# Mutating a nanobody against a RelE/ParE family toxin

Target, a type II toxin-antitoxin system RelE/ParE family toxin from Trichonephila: MNQERLFYRVTQEKSVVKSLKKVPKMYSPAIQELMCHLEVDPLNASQKSLSGVHNGYIKRIGDWRIIYIVDPKNRTVNLVKMEQRKNVYK

Starting nanobody, numbered sequentially along the chain: QVQLQESGGGLEQAGDSLRLSCAASGLTVSTNNMGWFRQAPGKEREFVAYISGSTGSTYYTNSVKGRFTISRDNAKNTVYLQMNSLKPEDTAVYYCARGPSYGPYGGFRGSRYWGQGTQVTVSS

The predicted pose of the binder on its target:
Amino acid sequence: MNQERLFYRVTQEKSVVKSLKKVPKMYSPAIQELMCHLEVDPLNASQKSLSGVHNGYIKRIGDWRIIYIVDPKNRTVNLVKMEQRKNVYK
Amino acid sequence: QVQLQESGGGLEQAGDSLRLSCAASGLTVSTNNMGWFRQAPGKEREFVAYISGSTGSTYYTNSVKGRFTISRDNAKNTVYLQMNSLKPEDTAVYYCARGPSYGPYGGFRGSRYWGQGTQVTVSS
């Protein structure tokens, strides 16, 4: 496949878009930084892989997790799920 | 209308330092994601360094971490790549680029642009 296209196209599932609107605005810089990193180096934007999913990754931002899948052949990253972790504090 | 002009390339010996400059017109470097890419002879163009327009956070390909630093001078509308501890494998044409940038809600912010490149050659 044509690897001369070095920038990745970042897309979001509709459920992720909805979840992003619920995230406190204090996390907007961290979300913008993730998007920036995914454009150029998505295989290294998180050190946490999703078990059993080829090129699936988890990025934590506060109490939220963003799950995304990288397709290096087509130069795309799709954010497939965003979820809030359960609070473990009393 | 958008122009990116790289300069500062040259012939260096291994272990030397070199700073590349990317002067921009038709865009503002402090509000765009900006980066450096390189292409060695017969190879695909590869990511080197990237700087976020919104926060100034920086990202590097693994082979240059600790040796290269991307920065910008907003008053001169210029992006820099400081290259220390040069190696022969750093030999390439280096390109400045503006990334496509997407907001956290999927909004498109702009088109990508590439400069014409500057040659860096590192001999052993």

All structures, and every gain, loss or tie reported here, were computed rather than measured.

## Trial 1: S57R/Y102V

Checked S57R/Y102V in silico; it looked like a large downgrade in predicted binding. Binder S57 in CDR2 had hydrogen-bonded to target E33, while Y102 in CDR3 had only grazed the toxin. The variant could not be placed reliably, so contacts did not show which mutation was responsible. The starting design remained the incumbent.

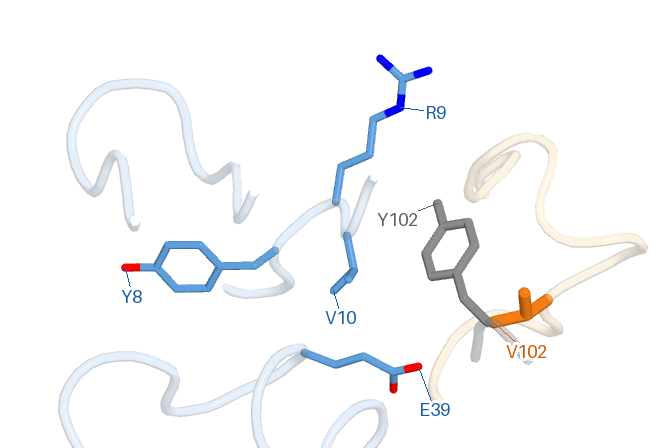
Y102V overlaid on the earlier pose, with the old side chain gray, the new one orange, and target Y8, R9, V10 and E39 blue. Only one of the repeated predictions is pictured each time, with dashes for its possible hydrogen bonds; the text counts only contacts that most of the models share.

## Trial 2: Y105L

Annotation // Y105L // predicted to be a worse binder. In CDR3, Y105 had rested against target L20 and K21. Leucine kept hydrophobic character but may have lacked the ring's reach, although the variant gave no dependable pose to confirm this.

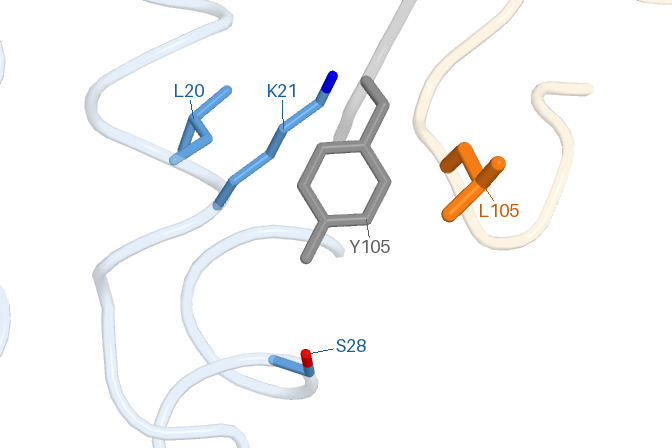
Y105L overlaid on the earlier pose, with target L20, K21 and S28.

## Trial 3: S52I/P104Y

In the S52I/P104Y variant, the modelled interaction with the target was roughly preserved. Binder position 52 traded a hydrogen bond to target E33 for packing against C36. In CDR3, Y104 kept proline's contact with target I31, exchanged Q32 for S28, and hydrogen-bonded to the backbone of L20 and V23. Losses elsewhere, including the bond from binder N33 to target E39, may have offset these gains. Neither mutation was kept.

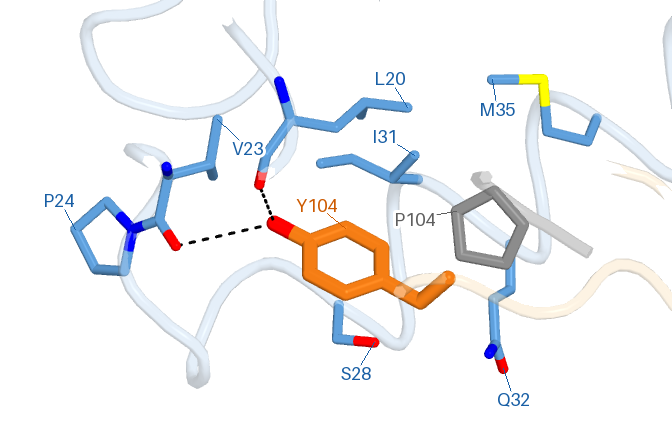
P104Y with target L20, V23, S28, I31 and Q32.

## Trial 4: Y102V/R112H

On this prediction, Y102V/R112H made binding stronger, and the variant became the incumbent. Neither new CDR3 residue held a steady contact, although R112 had packed against target F7. The benefit seemed indirect: binder S101 gained a hydrogen bond to target E39, the Y105 backbone bonded to target Q12, and F108 met target R9. Neither mutation could be credited alone.

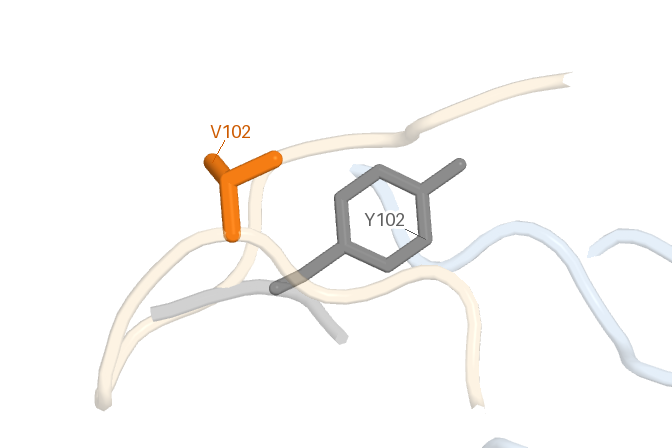
Y102V with the old binder overlaid on the new pose and no target residue near enough to draw.

## Trial 5: P104A

Checked P104A in silico; predicted binding looked like a wash, and the incumbent stayed. Alanine lay against target Q32 as proline had, suggesting that this contact did not need the ring. Binder W114 picked up target Q3, while the S101 backbone lost its hydrogen bond to target E39.

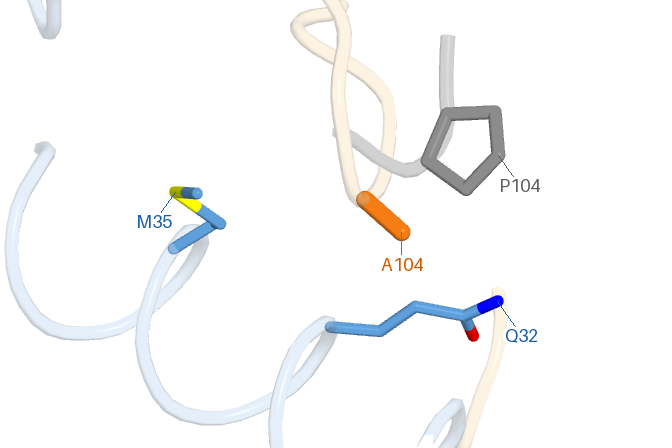
P104A with target Q32 and M35.

## Trial 6: Y59H/Y105V

Annotation // Y59H/Y105V // predicted to be a far worse binder. In CDR2, Y59 had bonded to the backbone of target E33 and covered C36 and H37; histidine still reached E33 and H37 but lost C36. Binder V105 kept none of tyrosine's contacts with target Q12, S28 and I31, and the pose shifted. Shrinking either tyrosine could have contributed.

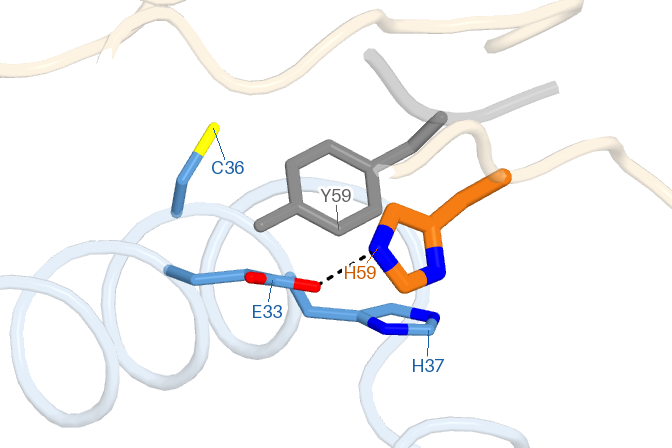
Y59H with target E33, C36 and H37.

## Trial 7: G103D

In the G103D variant, the computed interaction was strengthened, and the mutation joined the incumbent. Glycine had made no lasting contact. Now the backbones of binder D103 and P104 hydrogen-bonded to target Q12, and that of V102 to target E39, replacing the contacts gained in trial 4. Since the new bonds used backbone atoms, aspartate may have helped by restricting the flexible CDR3 loop more than through its charge.

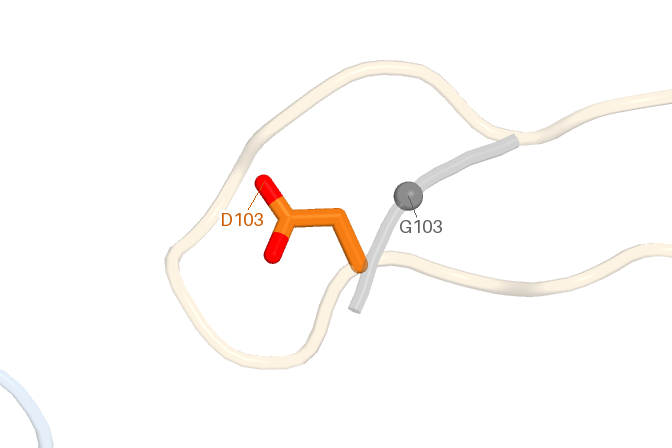
G103D, with no target residue near enough to draw.

## Trial 8: R109E

On this prediction, R109E made binding essentially no different, and it was not kept. Binder R109 in CDR3 had sat near target R9, so reversing its charge removed a possible repulsion. However, arginine had also packed against that residue and bonded to the backbone of target V10, which glutamate merely brushed. The bond from binder D103 to target Q12 also disappeared. Relief and loss plausibly cancelled.

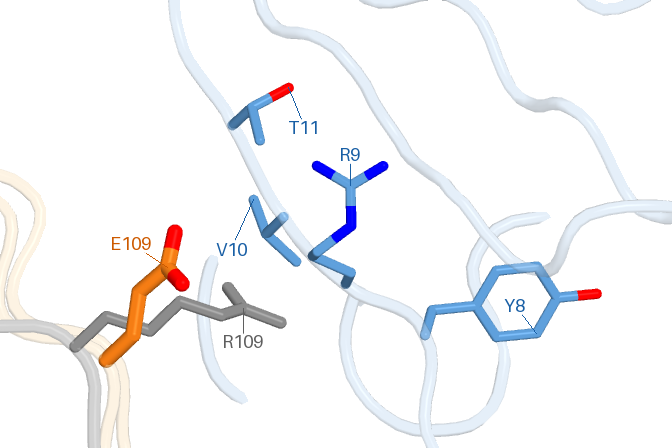
R109E with target Y8, R9, V10 and T11.

## Trial 9: I51V

Checked I51V in silico; it looked neutral for predicted binding and was dropped. Both side chains at this CDR2 position only skimmed target C36, so trimming one carbon probably had little to disturb.

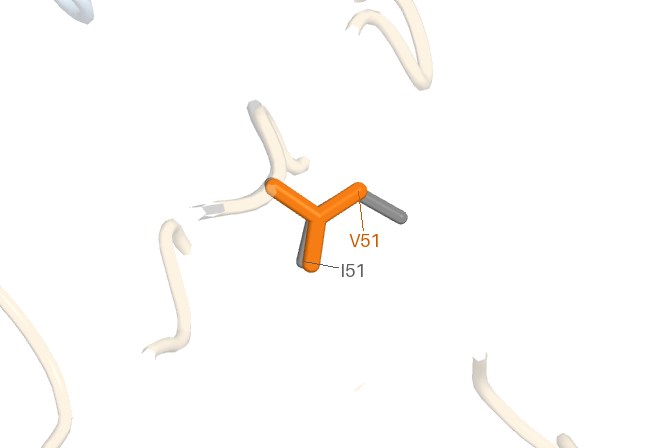
I51V, with no target residue within drawing distance.

## Trial 10: Y59S

Annotation // Y59S // expected to be a much worse binder. Serine still touched target H37 but lost the packing against C36 and the hydrogen bond to the E33 backbone. Together with trial 6, this suggested that binder position 59 needed tyrosine's full length, with the ring covering the target helix and the hydroxyl reaching its backbone.

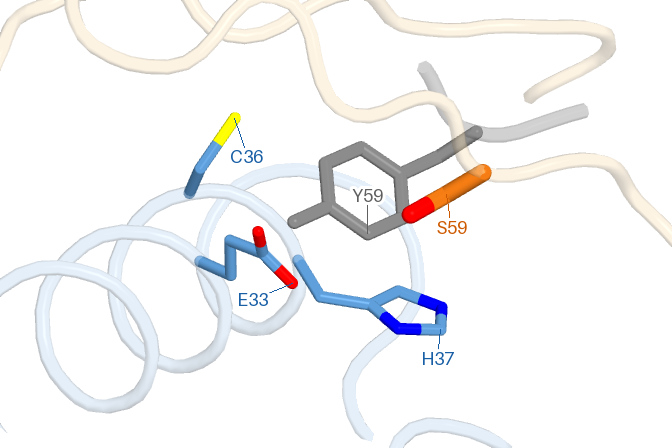
Y59S with target E33, C36 and H37.

## Trial 11: P104V

In the P104V variant, the predicted interaction was weakened. Binder P104 had lain against target I31 and M35, with a backbone bond to Q12. Valine touched target L20, I31 and Q32, but both it and binder D103 lacked the Q12 bond. A branched side chain may have suited the loop's conformation poorly despite finding hydrophobic partners.

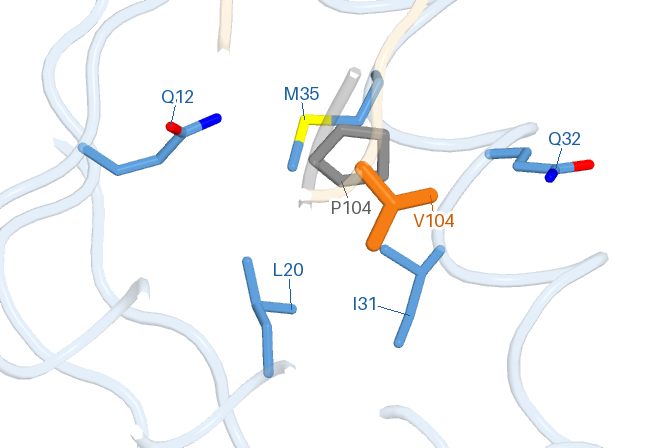
P104V with target Q12, L20, I31, Q32 and M35.

## Trial 12: P104V/H112K

On this prediction, P104V/H112K made binding far weaker. In the incumbent, binder H112 packed against target E4 and F7, and P104 against target I31 and M35. The variant had no trustworthy pose. Its drop exceeded that of P104V alone, suggesting that flexible lysine replaced the histidine ring poorly, at least alongside valine.

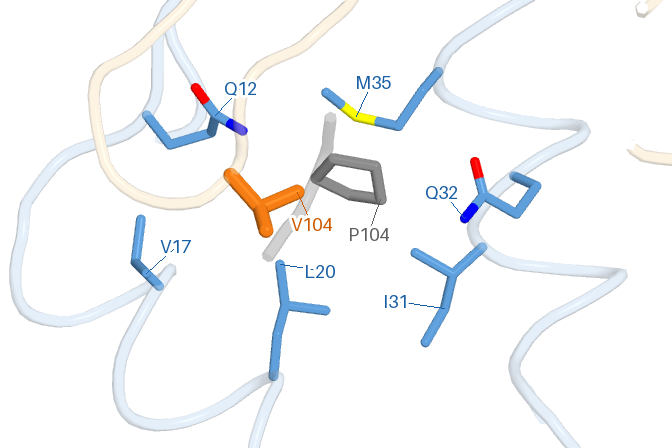
P104V overlaid on the earlier pose, with target Q12, V17, L20, I31, Q32 and M35.

## Trial 13: Y50F

Checked Y50F in silico; it looked like a severe downgrade in modelled binding. In CDR2, Y50 had contacted target F7, C36, E39 and V40 and hydrogen-bonded to E39. Phenylalanine retained only C36 and V40, the pose moved, and binder N33 also lost its bond to target E39. Only a hydroxyl had been removed, so its bond to the carboxylate probably anchored the ring.

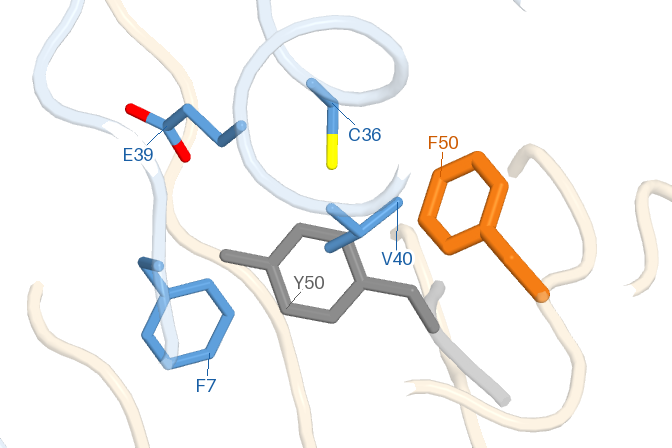
Y50F with target F7, C36, E39 and V40.

## Trial 14: Y105I

Annotation // Y105I // predicted to bind more weakly. Isoleucine lost tyrosine's contact with target L20, and the backbones of binder D103 and P104 let go of target Q12. Variants with leucine, valine and isoleucine here had all fared worse, suggesting that aliphatic side chains could not replace the long aromatic one.

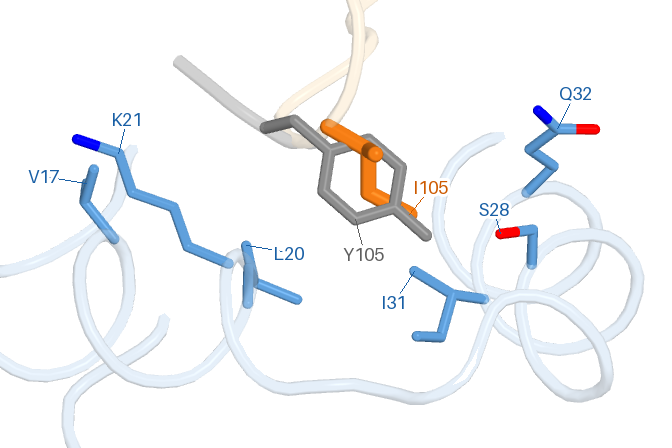
Y105I with target V17, L20, K21, S28, I31 and Q32.

## Trial 15: G99L

In the G99L variant, the computed interaction was greatly weakened. Binder G99 in CDR3 had scarcely reached target F7 and E39. Leucine pressed against target F7 and C36, but the pose shifted and binder Y50 lost both its F7 packing and its E39 bond. The added bulk seemed to displace a more valuable residue.

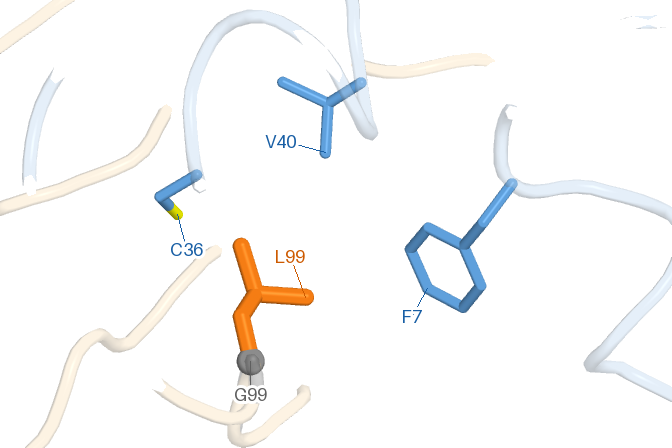
G99L with the old binder overlaid on the new pose, beside target F7, C36 and V40.

## Trial 16: P104A

On this prediction, P104A made binding stronger, and it entered the incumbent. Alanine exchanged proline's contacts with target Q12, I31 and M35 for a backbone bond to S28. The pose shifted, bringing binder V102 onto target Q32 and Y105 onto target K21, while binder S52 and Y59 eased off target C36 and N33 lost its bond to target E39. The same mutation had been neutral in trial 5, before G103D, so releasing proline's constraint apparently helped only beside the aspartate.

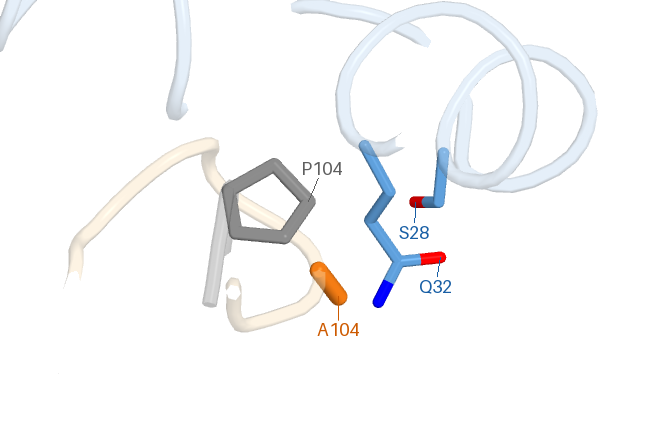
P104A with the old binder overlaid on the new pose, beside target S28 and Q32.

## Trial 17: S30Y/S52F

Checked S30Y/S52F in silico; it looked like a large loss of predicted affinity. Position 30 in CDR1 made no steady contact before or after. Binder S52 had only grazed target C36, whereas phenylalanine spread across Q32, E33 and C36. It may have crowded its neighbours, since binder Y50 lost its bond to target E39 and Y59 its bond to the target E33 backbone.

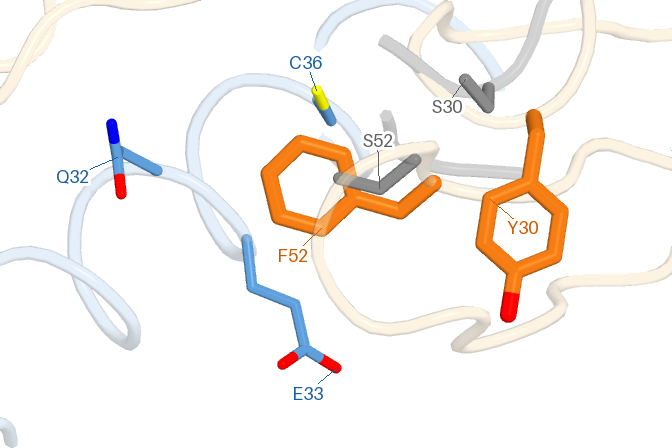
S30Y/S52F with target Q32, E33 and C36.

## Trial 18: S52F/S57R

Annotation // S52F/S57R // predicted to be a far worse binder. Binder F52 covered target E33 and C36, and R57 added a salt bridge to E33, where serine had simply packed. Yet binder Y50 again lost its bond to target E39, and T55 left target P29. S52F was the shared suspect with trial 17, but S57R had also featured in trial 1, and neither was tested alone.

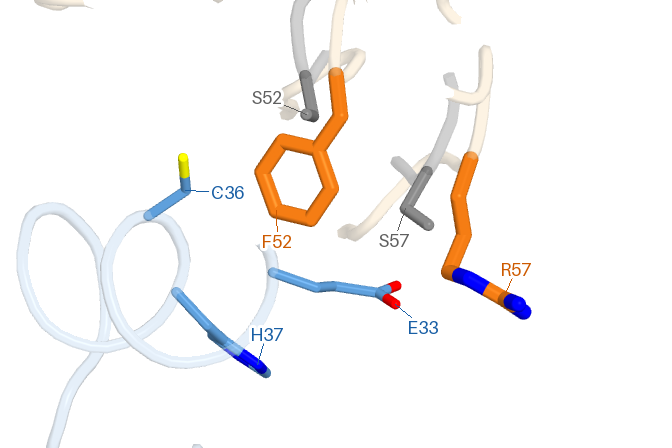
S52F/S57R with target E33, C36 and H37.

## Final design and what the target wants

The best design carried Y102V/G103D/P104A/R112H and was predicted to bind far better than the start, with a confidently modelled interface.

Final sequence: QVQLQESGGGLEQAGDSLRLSCAASGLTVSTNNMGWFRQAPGKEREFVAYISGSTGSTYYTNSVKGRFTISRDNAKNTVYLQMNSLKPEDTAVYYCARGPSVDAYGGFRGSHYWGQGTQVTVSS

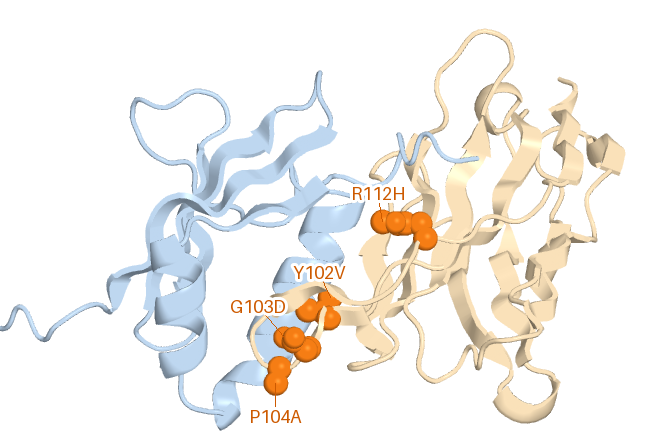
The final complex, with the target pale blue, the binder pale orange and the mutated side chains as orange spheres.

The predictions favored keeping tyrosine at three binder positions: 50, to bond to target E39 and cover F7, C36 and V40; 59, to reach target E33 and H37; and 105, to meet target L20 or K21. Binder framework residues F37, R45, F47 and W114 together covered target L6, F7, V40 and D41, though they were never varied.

In CDR3, the predictions favored glycine at 99, aspartate at 103 with alanine at 104, and valine at 102 paired with histidine at 112, which ended up hydrogen-bonded to target E4 and E39. They disfavored leucine at 99, valine at 104, aliphatic residues at 105 and, less certainly, phenylalanine at 52, arginine at 57 and lysine at 112. Above all, they favored preserving the bond from binder Y50 to target E39, whose loss was offset by neither extra packing nor a new salt bridge.